The target is a ROK family protein from Gammaproteobacteria.

Target sequence: MDDCHISAICKAANKGDLLATEVIEHVGRYLGKAISIAINLFNPQKVVIAGEIIEADKILLPAIQGCINTQVLKNFRQNLPVVTSQLDHQSAIGAFALAKRAMLNGVLLQRLLEN

Starting minibinder sequence: VLVELEPKGETVYVLIALIGDYIVMFIRIPFGDDEVDIIAAMPKELDEGDVTFEPPPGDPETTVETYPSDDAETIIVRHRDDVRTFILPRHN

Co-folded model of the target and the binder:
């Protein structure tokens, strides 16, 4: 999904469009799976979610929390704030994202296909 | 989508991408004064813990080994002389 299309989908979902809501919930379930694995790996004190899709956080966060409630160890999910935020560490995260985009364009796909 | 995790005294960054039929996580973990990246991947349609962990391509100084057990996976990440061990509980 392109960034400009993400905002349009979020706006439609927030206005009650059923198709857009289902898209956000689907994405939320996929993100929730990944976030649950990360929580189980690192036992964090706080989870901060950033990205354009957080515009639909009223739909997105419940879907993510649903995955956490079923997939995360009880001790790890108790008193665990899961929040959204505008990103405030722009330089570090920007460098990380650029490096990962370069890897996504060829090499990661090749590794996934080998398996 | 960027997820920032705050383990005790540390910050871990996870970049989550939905690529084809896969959920892919790019994970930046602190290692002393340095940072180590690893990649975790899982199919979108698989509900069970079949997660693959690998170092990024072209990083010869980082190795990732996975040791499964009945109720967990042990993931050992080595970078140069430093080692960090993580336990991923198996839930179904």

All structures and outcomes here are computed rather than measured, so every statement about binding rests on a prediction of how good the interface is.

Step 1. The baseline, meaning the best design so far, is the starting minibinder. What does P56Y do in one of its loops?

Result: The mutation is computed to be neutral. P56 rests against target M103, whereas tyrosine lies against target L98 and A102 and hydrogen bonds to their backbone. Elsewhere, some hydrophobic contacts form and others disappear, so the changes may cancel. The baseline stays.

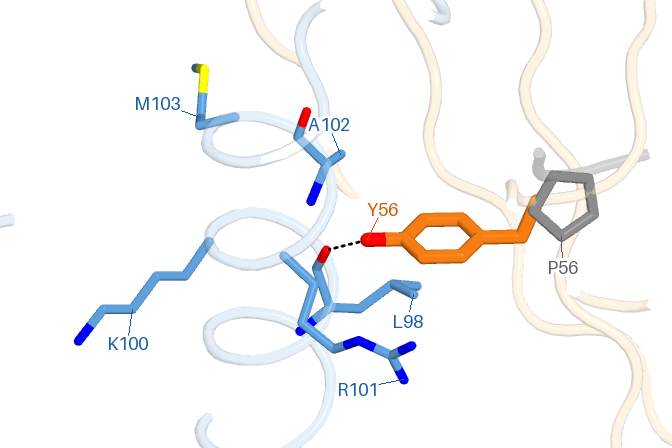
P56Y near target L98, A102 and M103, with the old side chain in gray, the new one in orange and target residues in blue. The close-ups each come from a single predicted structure, whose polar contacts are dashed; the description keeps to bonds found in a majority of the models.

Step 2. How does the binder fare with L2F in strand 1 and I19D in strand 2?

Result: It is expected to bind about as well as the baseline. Phenylalanine keeps the backbone hydrogen bond to target A50 and the contact with I93, and also reaches target H89, A92 and F96. D19 largely gives up isoleucine's hydrophobic contact with target L104. A gain may offset a loss, but neither mutation is tested alone, and neither is kept.

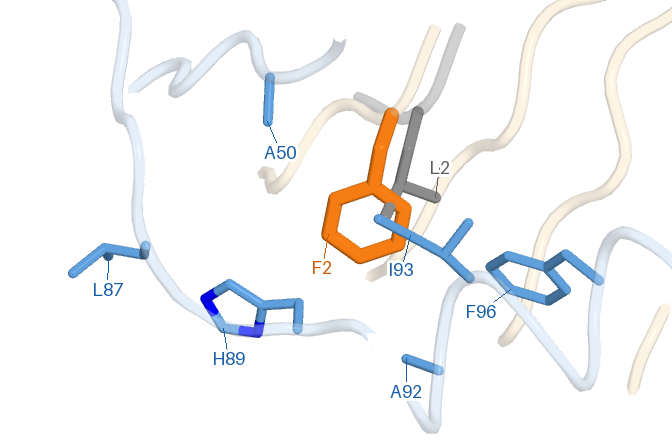
L2F beside target A50, H89, A92, I93 and F96.

Step 3. What follows from V1N and P7T, at opposite ends of strand 1?

Result: Predicted binding is essentially unchanged. V1 sits against target L31, a contact the polar asparagine loses. Threonine settles against target F42 and P44, which proline only grazes. The pair trades contact at one end of the strand for contact at the other and is set aside.

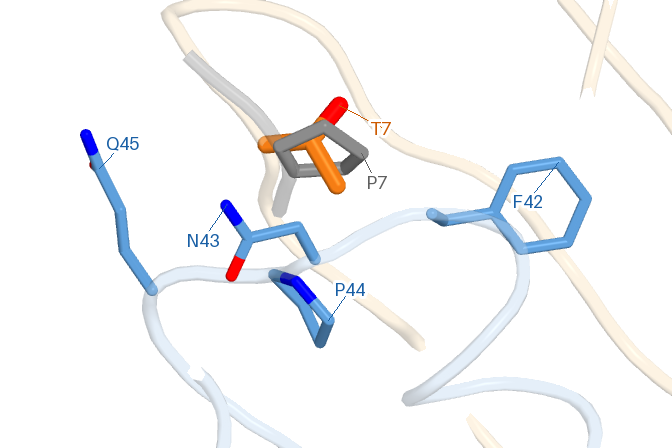
P7T with target F42, N43, P44 and Q45.

Step 4. Does reversing a charge in strand 1 with E6K matter?

Result: The swap is computed to make little difference and is dropped. Both residues lie alongside target K46 and form backbone hydrogen bonds with target Q45 and K46. Those bonds do not require a particular side chain, which probably explains why even a lysine next to a lysine is tolerated.

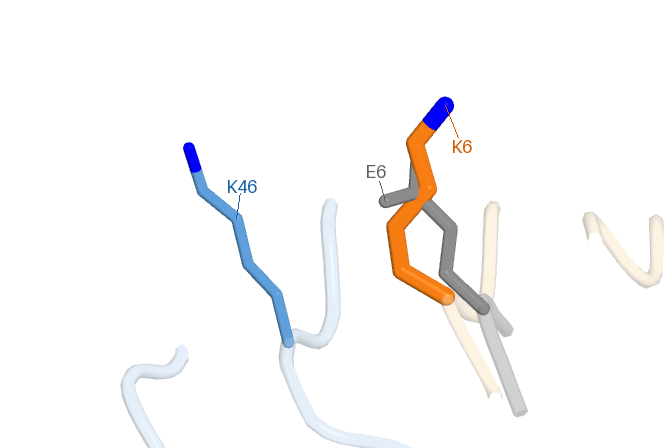
E6K next to target K46.

Step 5. What is the effect of E54Y in strand 5?

Result: This variant is expected to be neither a stronger nor a weaker binder. Glutamate's salt bridge with target R111 gives way to tyrosine's contacts with target L108 and L112. This helical stretch of the target offers both charged and nonpolar partners, and seems to accept either kind of interaction. E54 remains.

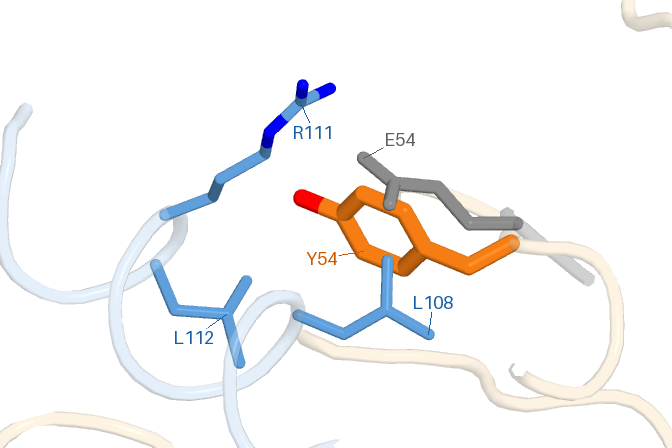
E54Y near target L108, R111 and L112.

Step 6. What happens with A17D in strand 2?

Result: The new design is expected to be a stronger binder. Alanine has no lasting contact with the target, while aspartate lies against target R101 and forms a salt bridge with it. Placing a negative charge within reach of this arginine is the likely source of the gain, which comes even though binder F26 loses contact with target L108. A17D joins the baseline.

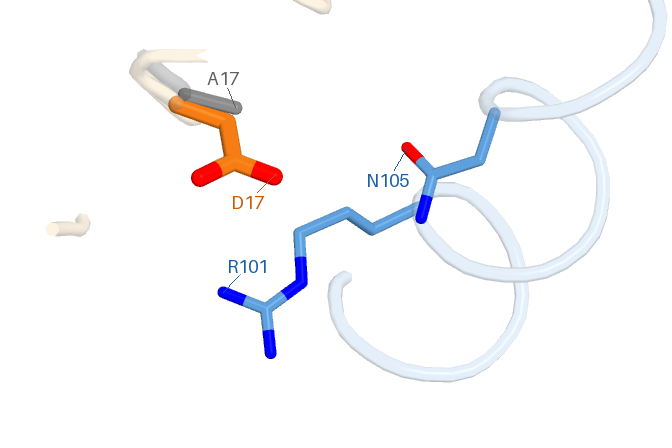
A17D with target R101 and N105.

Step 7. How do P7L, at the end of strand 1, and K8P, in the following loop, perform together?

Result: The pair is computed to be favorable. Leucine nestles against target F42 and P44, and P8 rests against target Q45, whereas the old residues only brush this region. Leucine plausibly covers the nonpolar patch better, and proline may stiffen the loop. Threonine reaches the same patch in step 3, alongside V1N, without a net gain, so touching it is no guarantee. Neither mutation can take the credit alone, and both join A17D in the baseline.

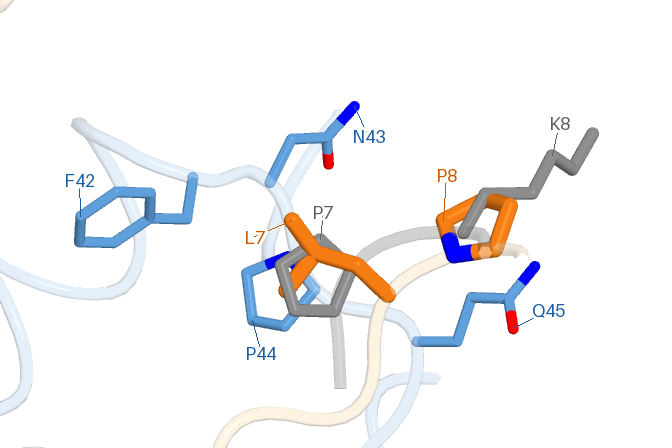
P7L and K8P beside target F42, N43, P44 and Q45.

Step 8. What comes of E6L in strand 1 combined with I87R in strand 8?

Result: The combination is computed to be neutral and is not kept. L6 preserves the backbone bonds to target Q45 and K46 and still lies along K46, again suggesting that the backbone matters most here. Arginine, like the isoleucine it replaces, only skims target N40 and L41. A new hydrogen bond from binder E4 to target H89 brings no evident benefit.

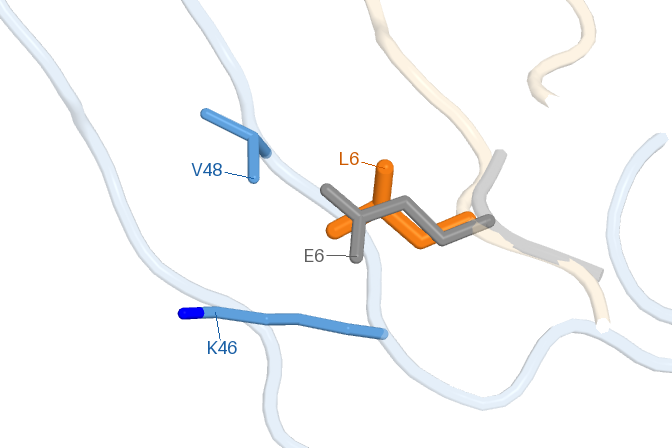
E6L near target K46 and V48.

Step 9. Does removing a loop charge with E48Q change anything?

Result: Binding is expected to stay about the same. Neither glutamate nor glutamine holds a steady contact with the target in this comparison, so there is little to gain or lose. The baseline keeps E48.

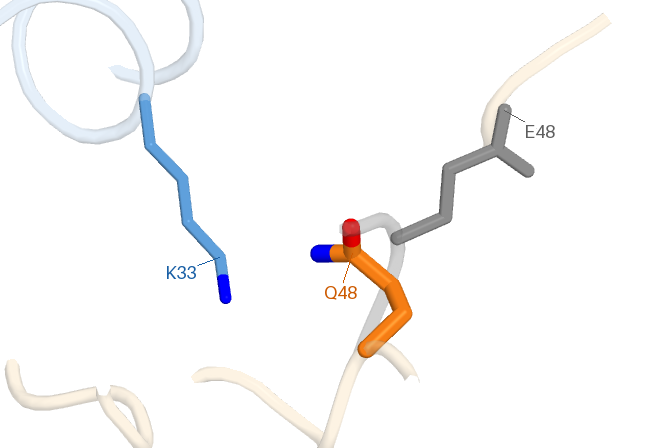
E48Q in the vicinity of target K33.

Step 10. What if E48Q is paired with another loop mutation, P56E?

Result: The double mutant is predicted to match the baseline, which stands. Position 48 again stays clear of the target. E56 forms a salt bridge with target K100, where the baseline's proline only grazes target M103. Binder D37 already pairs with K100, so another acidic partner may add little.

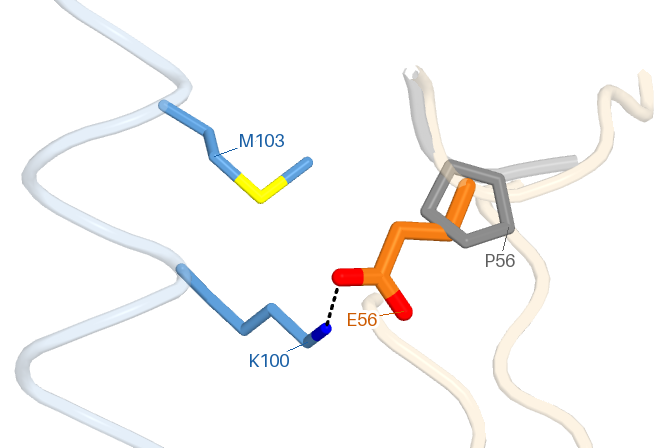
P56E with target K100 and M103.

Step 11. How does E48Q fare alongside F26I in strand 3?

Result: Together they are computed to be neither favorable nor unfavorable. Isoleucine retains phenylalanine's contacts with target F96, K100 and L104 but loses M103. Q48 now touches target I37 and hydrogen bonds to the backbone of target Q71. Those contacts are absent in steps 9 and 10, so they look unreliable. Neither mutation is carried forward.

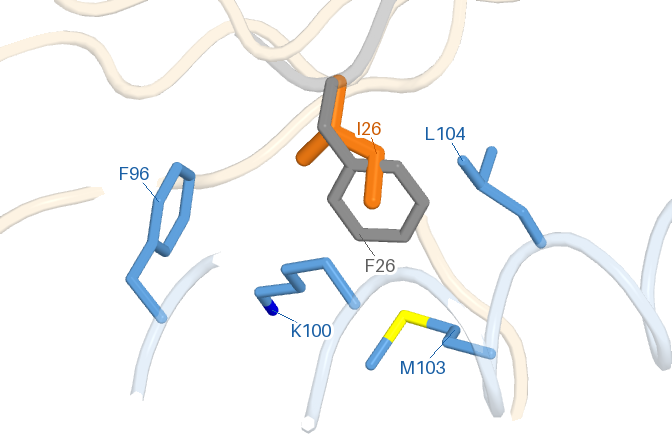
F26I among target F96, K100, M103 and L104.

Step 12. What does E35L do in strand 4?

Result: No real change in binding is predicted, and E35 stays. Neither side chain makes sustained contact with the target. Extra hydrophobicity is unlikely to help when there is no target surface for it to cover.

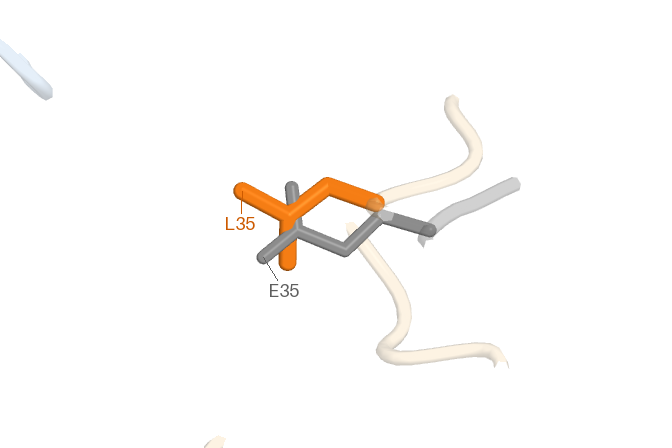
E35L, with no target residue close enough to be drawn.

Step 13. What is the outcome of F26I on its own?

Result: The variant is expected to bind much like the baseline. Isoleucine stays against target F96 and K100 but loses both M103 and L104. The aromatic ring and its wider reach therefore appear dispensable, though removing them offers no advantage. F26 is retained.

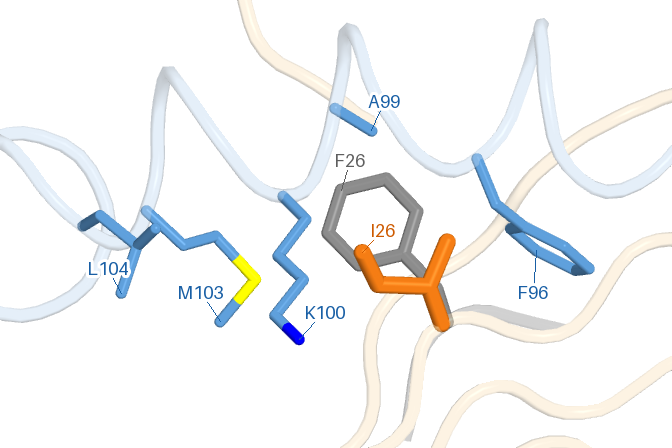
F26I with target F96, A99, K100, M103 and L104.

Step 14. And what of P56E alone?

Result: It is computed to be neutral. Glutamate again forms the salt bridge with target K100, and here it also lies against target M103, which proline scarcely reaches. As with tyrosine in step 1, new contacts from this loop bring no net gain, perhaps because losing proline's rigidity has a cost. P56 stays.

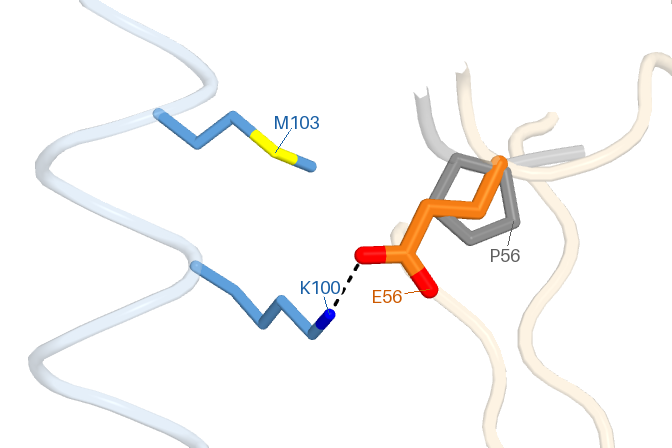
P56E beside target K100 and M103.

Step 15. What happens when D47V, in a loop, and E54Q, in strand 5, each remove a negative charge?

Result: Predicted binding holds level. Valine, like aspartate, only brushes target K33. Glutamine loses the salt bridge with target R111 and finds no steady replacement. Together with step 5, this suggests that the bridge contributes little. Both mutations are left behind.

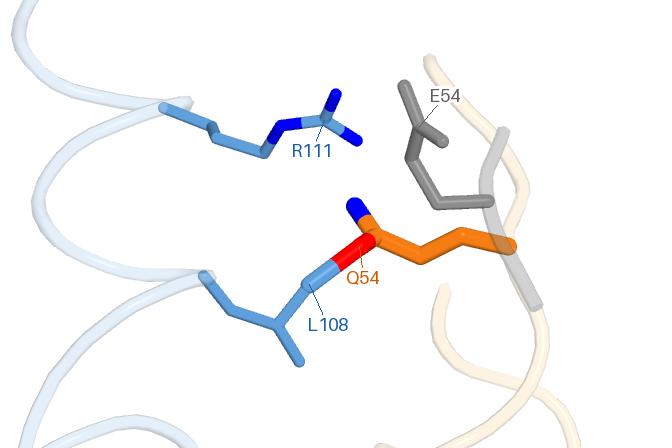
E54Q near target L108 and R111.

Step 16. How does M42L in strand 4 compare with the baseline?

Result: The two designs are expected to bind about equally, so M42 remains. Methionine and leucine both rest against target I37, and binder M25 picks up a contact with target A38. Either medium-sized nonpolar side chain seems adequate for covering I37.

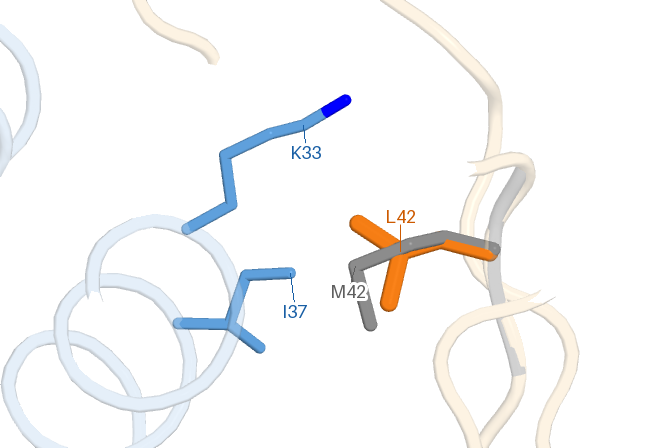
M42L with target K33 and I37.

Step 17. What does adding a hydroxyl group through F26Y do in strand 3?

Result: The mutation is computed to have little net effect and is not adopted. Tyrosine lies against target A102 in place of phenylalanine's partners, target F96, K100, M103 and L104. The contacts do not explain why so large a shift matters so little, although F26I also shows this position to be forgiving.

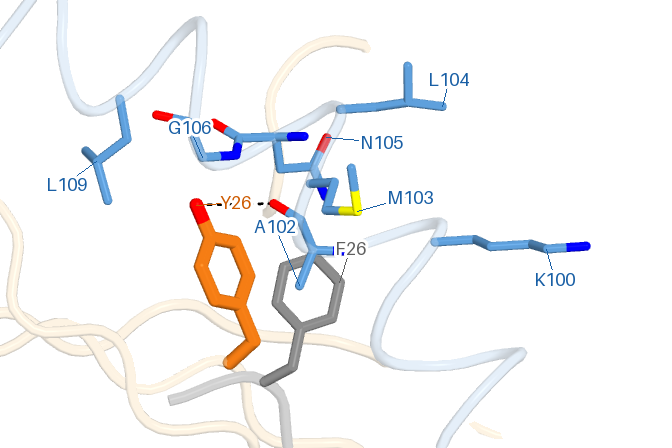
F26Y near target K100, A102, M103 and L104.

Step 18. How does the binder respond to P89H in strand 8?

Result: It is expected to be no stronger or weaker. Proline touches target N40 and L73, while histidine keeps only L73. The contact with N40 from this position appears to count for little, and the baseline is unchanged.

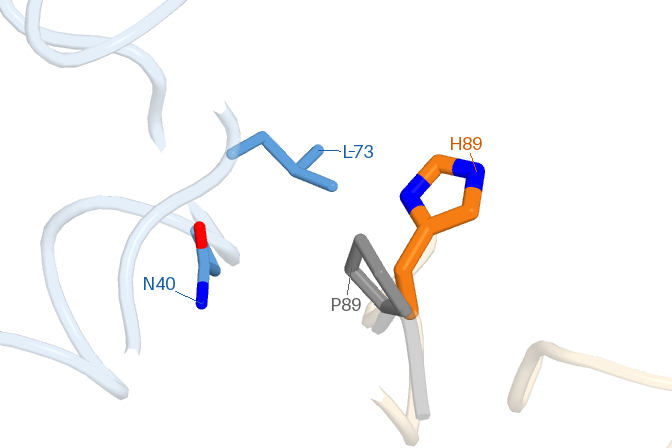
P89H beside target N40 and L73.

The best design overall is the baseline from step 7, carrying P7L, K8P and A17D. It is expected to be a stronger binder than the starting design, and its interface is modelled with confidence.

Final sequence: VLVELELPGETVYVLIDLIGDYIVMFIRIPFGDDEVDIIAAMPKELDEGDVTFEPPPGDPETTVETYPSDDAETIIVRHRDDVRTFILPRHN

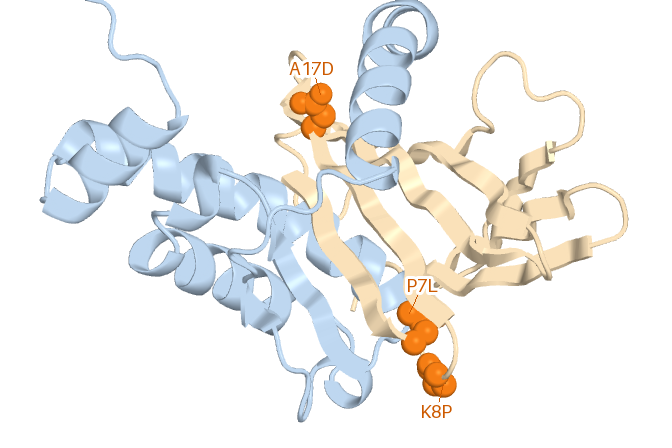
The whole final complex, with the target in pale blue, the binder in pale orange and the side chains that differ from the start as orange spheres.

The predictions favor a binder that pairs a strand with the target's own and covers the neighboring helices with nonpolar side chains. Binder positions 2, 4 and 6 supply backbone hydrogen bonds to target A50, V48, Q45 and K46, and position 6 accepts acidic, basic or nonpolar residues. Binder V3, L5, V12, I16, M25, I27, I29, F53, F86 and L88 cover a hydrophobic surface that includes target L31, A34, I35, I37, A38, L41 and F42. These binder residues are never mutated, so their importance is inferred from their contacts alone.

The additions the predictions favor are aspartate at binder position 17, facing target R101, and leucine at 7 together with proline at 8, against target F42, P44 and Q45. Position 26 tolerates phenylalanine, isoleucine or tyrosine, and position 42 takes methionine or leucine.

No step is computed to be unfavorable, so what to avoid is mainly change that brings no predicted return. This includes adding hydrophobicity away from the target at position 35, removing charge at the largely unengaged positions 47 and 48, and exchanging one contact for another at 54 or 56. Salt bridges are not all equal either: the predictions reward the one to target R101, but show no gain from giving target K100 another partner.